# An antibody Fv against a late transcription coactivator

The starting design is an antibody Fv that lies across a helical face of its target, a late transcription coactivator, mostly through its heavy chain.

Target: MATENDKIEFSKRVEELAEAQGLSLLTACFEVADEQSVEEDQIHSHIHPVLKEKIRMEAISNRVLRVEQENNLDFLFNQ

Starting Fv: VH: QVQLQQSGAELVRAGSSVKMSCKASGYSPGKILMNWVKQRPGQGLEWIGYIFILNGETSYNEKFKGKTTLTVDRSSSTAYMQLRSLTSEDAAVYFCARLAHLNKNSKNNGRDSWGQGTTLTVSS VL: DIQMTQTTSSLSASLGDRVTISCRASQDISKYLNWYQQKPDGTVKLLIYYASNLASGVPSRFSGSGSGTDYSLTISNLEHEDIATYFCQQTYRAPTTFGGGTKLEIK

This is the structural model for those sequences.
Amino acid sequence: MATENDKIEFSKRVEELAEAQGLSLLTACFEVADEQSVEEDQIHSHIHPVLKEKIRMEAISNRVLRVEQENNLDFLFNQ
Amino acid sequence: QVQLQQSGAELVRAGSSVKMSCKASGYSPGKILMNWVKQRPGQGLEWIGYIFILNGETSYNEKFKGKTTLTVDRSSSTAYMQLRSLTSEDAAVYFCARLAHLNKNSKNNGRDSWGQGTTLTVSS
Amino acid sequence: DIQMTQTTSSLSASLGDRVTISCRASQDISKYLNWYQQKPDGTVKLLIYYASNLASGVPSRFSGSGSGTDYSLTISNLEHEDIATYFCQQTYRAPTTFGGGTKLEIK
């Protein structure tokens, strides 16, 4: 289970890595999860709500403004 | 642990194209950010770009835009690199690798994975 | 792009020696620096990440230090298996870049 501090630290690292390496926020989540040994089914509990919304908006932009769930977003939004 | 197995050496004529592969296996191979690196004698190592196996997202070093195309077969966790319009400057060893972007808070202890390299020779 | 410079291209030392390999970045990279070992057969492995952290399975006789633009790799009690070329790499900003390498030979 992620603590509030775990959530903050994970999400800060995701945004830092994405900016530094030119990754999408979603891709950076997977990289940080690997970096921190976070299992895929636990990633959703490490993402701050602000970052979850940024990832959702990123996904919408990639689909020409259509709202559509991807399989690779289910791990974040299955709550 | 992830292991990376690259395709065999290539001898290809100048002006043509070549496509080489890198297969990921072991723990969670479909979630790898696969980097490609060029090594020429006397030139050191140059980063070409990456492809994320899960969704095909790519990014290229500006130097290699137009020369390279990265693709993926997600079902086999295999990344591909195509080089086009080959010249003698493309003759090199090419590595695929999972590169570490770690900081002091990382829990993965800096594990990386490099393929064994694919040697490309370009003939006139 | 951030340039990485290893001014020593080759180095010769004796078994048991302590050697230091230097790497300089063209700008502050905030310790986002890795060291790699490439054996003569071409295989590559990570030795050090984030300037000073020992990668999994790497002997403690390897150590890294530095900050800002200046970094070093130190190998203590040099062994035959340490014959290799050593590369630094910055991971501070894309594109990631590598030093030119330092080839270590043992007399």

Binder residues are marked HC (heavy chain) or LC (light chain) and numbered sequentially along each chain; unmarked residues belong to the target. All structures and outcomes here are computed, and none is measured.

HC L33, HC Y50, HC F52 and HC L54 cover a patch formed by L23, T27 and F30. CDR-H1 reaches the acidic E39 and E40, CDR-H3 runs from R13 to D34, E35 and Q36, and CDR-L3 meets A20 and Q21. Each mutant is built on, and compared with, the best design so far, called the template.

## The central patch and CDR-H3

The first mutant combines HC L33M/N55D with LC Y92I. HC L33 packs against L23 and E31, while HC N55 and LC Y92 only graze the target. Predicted affinity is lower. Methionine keeps leucine's partners and the other two positions stay marginal, so the contacts do not explain the loss.

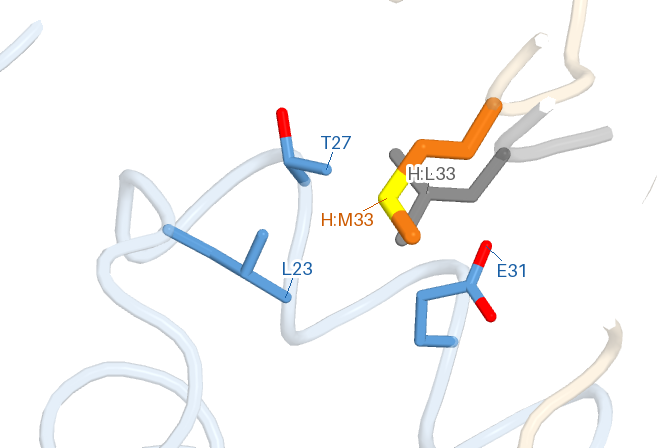
HC L33M beside L23, T27 and E31, with the old side chain gray, the new one orange and target residues blue. These views use one predicted model apiece and draw its polar contacts as dashes; the text goes by what most predictions agree on, which may be fewer bonds.

Next comes HC L54G/H101N/N103D. HC L54 rests on F30, HC H101 packs on L17 and Q21 with a backbone hydrogen bond to R13, and HC N103 brushes R13. The set is predicted to be tolerated. Asparagine preserves histidine's contacts, but glycine gives up F30. Aspartate forms a salt bridge with R13 while sitting near the like-charged E35, so gains and losses may cancel.

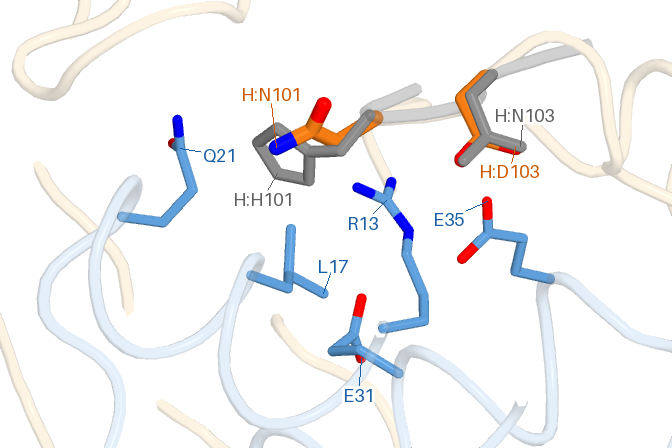
HC H101N/N103D among R13, L17, Q21 and E35.

HC K107R/N108T is paired with LC Y92R. HC K107 and HC N108 both make backbone hydrogen bonds with E35, the latter also bonding to D34; LC Y92 skims A20 and Q21. Predicted affinity is about the same. HC R107 keeps its backbone bond, but threonine loses the asparagine's bonds, which suggests they are dispensable here.

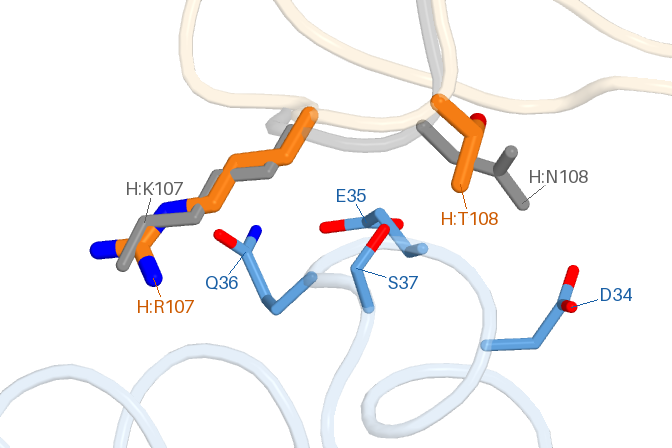
HC K107R/N108T alongside D34, E35, Q36 and S37.

In HC K31S/L33F/F52Y, the swaps replace a lysine bridging to E40, the leucine on L23 and a phenylalanine covering T27 and F30. Predicted affinity is far lower, and the model finds no reliable docking. Losing a charge pair while enlarging two central side chains could explain this, though no swap is isolated.

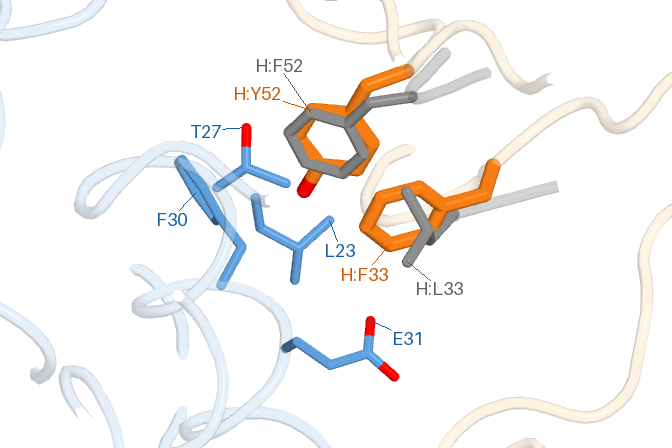
HC L33F/F52Y with L23, T27, F30 and E31.

## Around R13, E35 and the light chain

LC Y32R replaces a tyrosine that only brushes R13. The swap is predicted to be neutral. Arginine finds no lasting partner, and although HC S106 gains contact with E35, the template stays.

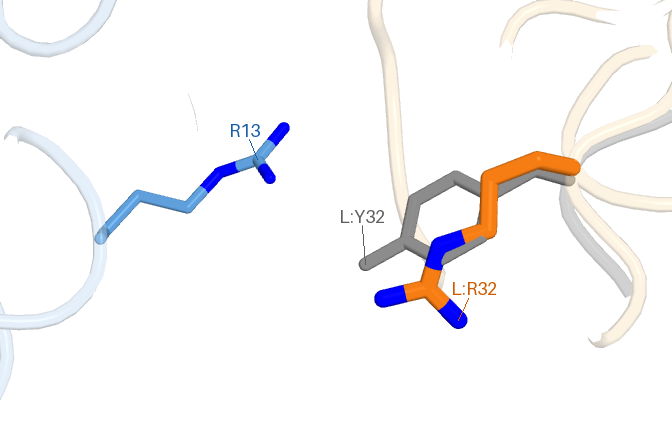
LC Y32R near R13.

HC L54K/L102I alters the leucines lying on F30 and E35, respectively. The pair is predicted to be damaging. Lysine keeps F30 and adds a salt bridge to E40, but isoleucine largely withdraws from E35, HC H101 loses R13 and L17, and HC K31 loses F30. Branching next to the backbone at HC 102 may disturb CDR-H3.

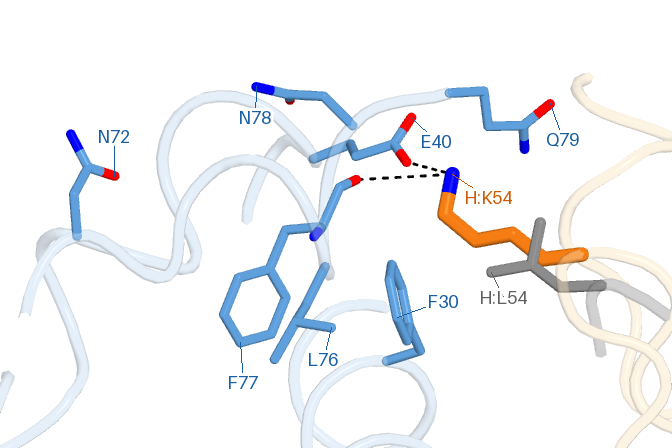
HC L54K with F30, E40 and the target's C-terminal residues.

HC L102F changes the leucine on E35 alone. Predicted affinity falls sharply, and no dependable complex emerges. The site probably fits leucine's shape closely and cannot accommodate a rigid ring.

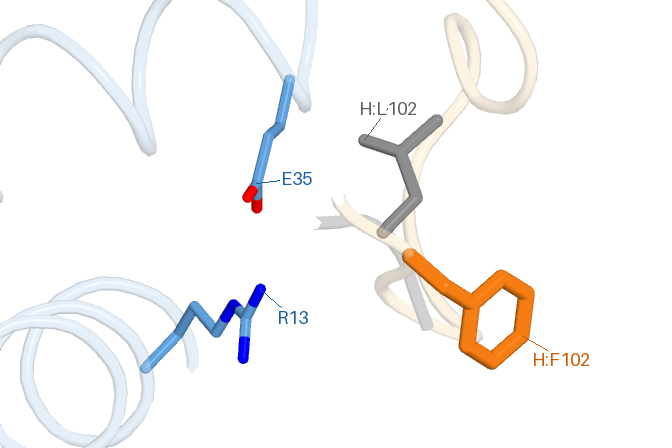
HC L102F near R13 and E35.

LC Y92F removes the hydroxyl from a tyrosine at the fringe of A20 and Q21. It is predicted to be tolerated. Phenylalanine is just as peripheral, so the hydroxyl seems to contribute little.

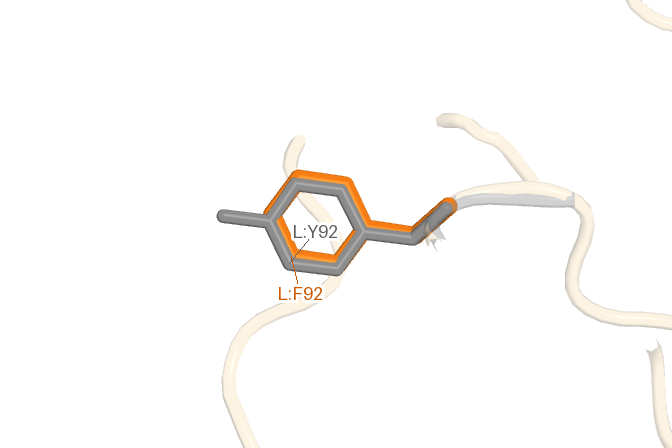
LC Y92F, with no target residue close enough to draw.

## The acidic rim and the R13 helix

HC K31R/S106A comes with LC N53K. HC K31 packs on F30 and pairs with E40, HC S106 grazes E35 and Q36, and LC N53 has no steady partner. Predicted affinity is higher, and this mutant becomes the template. Arginine keeps both contacts and the other two positions remain peripheral, while HC N103 now packs on R13 and the HC N105 backbone bonds to Q36. Arginine's broad charged group or a better-seated CDR-H3 may help, but the credit cannot be divided.

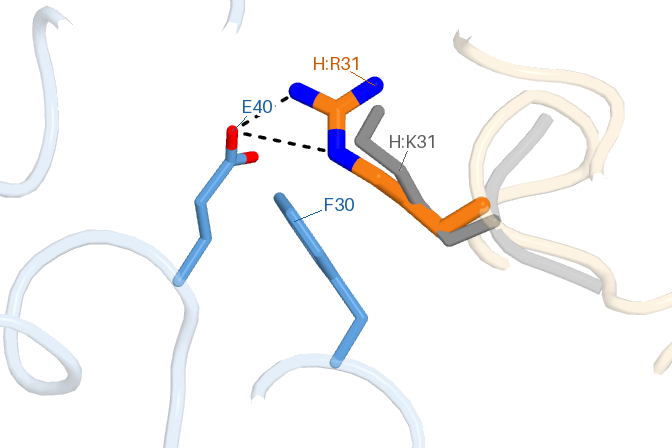
HC K31R against F30 and E40.

HC F52D/A106P with LC Y32W changes the ring over T27 and F30, along with two residues that scarcely reach the target. The combination is predicted to be severely damaging, with no trustworthy binding mode. A charge on the nonpolar patch is a plausible cause, as are proline's backbone restriction and tryptophan's bulk.

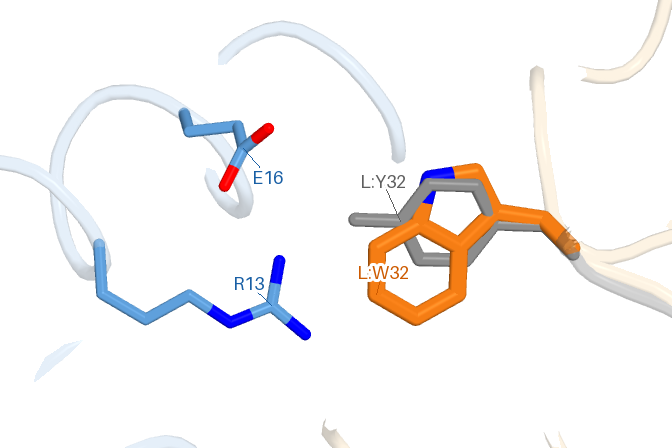
LC Y32W near R13 and E16, with the mutant laid onto the template's pose.

HC S28N/H101N replaces a serine without steady contacts and the histidine, which in this template bonds to R13 and Q21. The pair is predicted to be advantageous and is carried forward. HC N28 just reaches E40, while HC N101 keeps the backbone bond to R13 and packs on L17 and Q21, without the bond to Q21. HC H101N also appeared in an earlier, neutral mutant, so any benefit may depend on its companions.

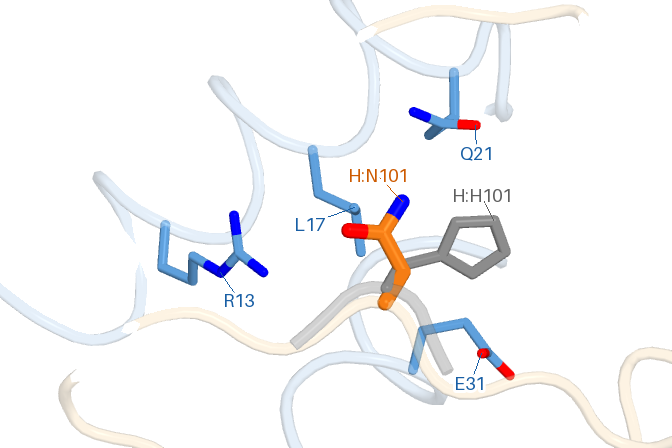
HC H101N among R13, L17, Q21 and E31.

## The stretch from Q21 to E39

HC Y27E/L33R/Y50F changes a tyrosine bonded to E39, the leucine on L23 and E31, and a tyrosine that covers L23 and bonds to the G22 backbone. Predicted affinity is lower. Arginine gains a salt bridge to E31, but both tyrosine hydrogen bonds disappear. Those losses, perhaps with repulsion between the new glutamate and E39, seem to outweigh the gain.

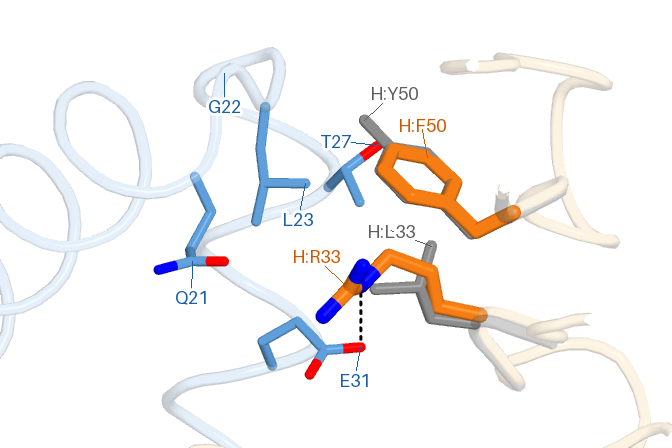
HC L33R/Y50F with Q21, G22, L23 and E31.

HC N108R joins LC Y32I/A94N. HC N108 packs on and bonds to D34 and E35, LC Y32 brushes R13, and LC A94 touches Q21 and makes a backbone bond with A20. This mutant is predicted to be damaging. Arginine bridges to D34 but loses the packing, and HC K107 loses a backbone bond to S37. LC N94 keeps its contacts and LC I32 has no steady ones. Since threonine was tolerated at HC 108, arginine's bulk is one possible cause.

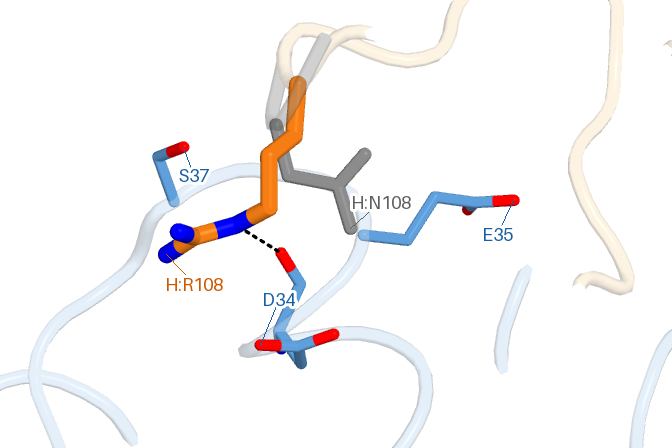
HC N108R beside D34, E35 and S37.

HC N103S shortens a residue that packs on R13 and bonds to E35 through its backbone. Predicted affinity is essentially unchanged, so the template stays. Serine retains both contacts and adds a side-chain bond to E35, which may do little more than replace a bond to water.

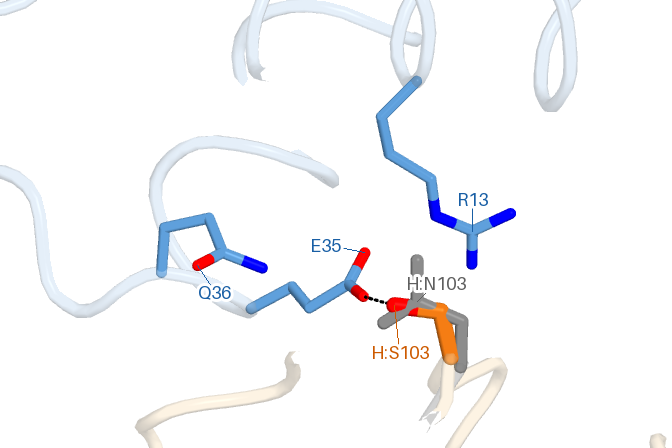
HC N103S with R13, E35 and Q36.

HC Y50R replaces the tyrosine on G22 and L23. Predicted affinity is higher, giving a new template. Arginine still packs on L23, now also lies against Q21, and bonds to the Q21 backbone. The LC Y92 backbone gains a bond to Q21, though HC N101 leaves L17. Arginine probably suits this helix end by offering both a nonpolar stem and hydrogen-bond donors; phenylalanine has no such donors.

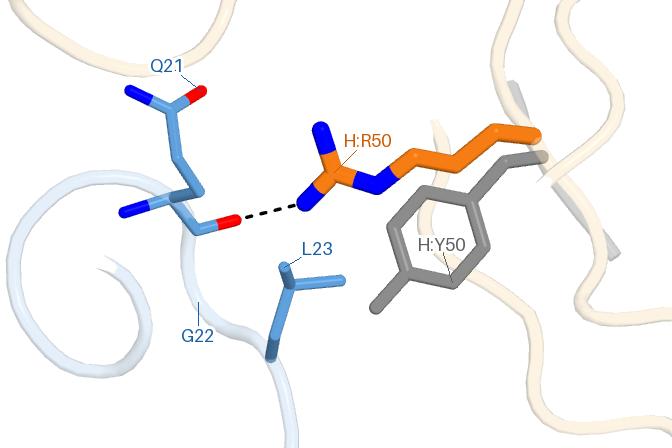
HC Y50R against Q21, G22 and L23.

HC L33I/F52W alters the leucine now touching L23, T27 and E31 and the ring on T27 and F30. Predicted affinity is much lower. The Fv shifts: tryptophan keeps its partners, but isoleucine retains only E31, HC R50 leaves L23, HC L54 leaves F30, and HC Y27 loses E39. The altered shapes probably pry the central patch apart.

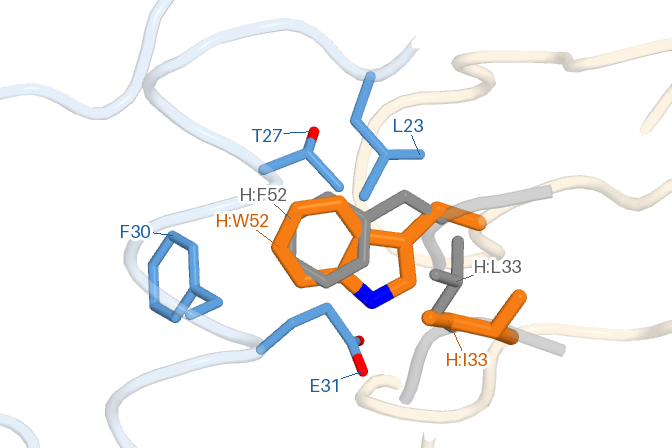
HC L33I/F52W with L23, T27, F30 and E31.

HC Y27R replaces the tyrosine bonded to E39. The swap is predicted to be tolerated and is not kept. A salt bridge takes the hydrogen bond's place, suggesting that either donor serves.

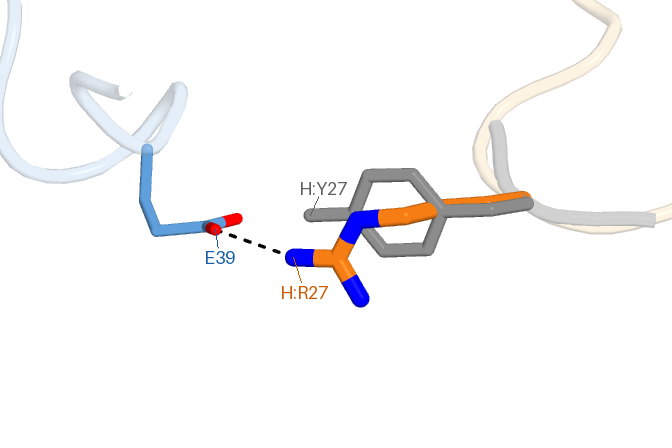
HC Y27R beside E39.

## The interface as a whole

The best design carries HC S28N/K31R/Y50R/H101N/S106A and LC N53K. Its predicted affinity is far higher than that of the starting Fv, and its interface is modelled with confidence.

Final Fv: VH: QVQLQQSGAELVRAGSSVKMSCKASGYNPGRILMNWVKQRPGQGLEWIGRIFILNGETSYNEKFKGKTTLTVDRSSSTAYMQLRSLTSEDAAVYFCARLANLNKNAKNNGRDSWGQGTTLTVSS VL: DIQMTQTTSSLSASLGDRVTISCRASQDISKYLNWYQQKPDGTVKLLIYYASKLASGVPSRFSGSGSGTDYSLTISNLEHEDIATYFCQQTYRAPTTFGGGTKLEIK

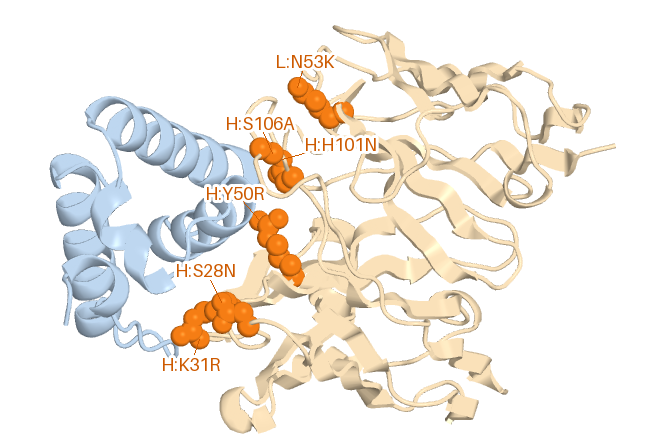
The final complex, with the target pale blue, the binder pale orange and side chains that differ from the start as orange spheres.

The predictions favor a closely fitted nonpolar center, with HC L33 and HC F52 over L23, T27 and F30, and leucine at HC 102 against E35. Every mutant changing these positions fares worse, although only HC L102F is tested alone. Beside the center, arginine is favored at HC 50, where it packs on L23 and bonds to the Q21 backbone.

Around the rim, the modelled interface pairs acidic residues with donors: HC R31 with E40, HC R98 and HC R111 with D34, LC R93 with E19, and tyrosine or arginine at HC 27 with E39. HC E57 bonds to S24 and T27, and backbone bonds hold CDR-H3 and CDR-L3 in place. HC 103 and LC 92 allow some variation.

The predictions argue against extra bulk, altered branching or charge in the center, and against trading packing for a salt bridge: several mutants gain such a bridge, and none of those shows higher predicted affinity.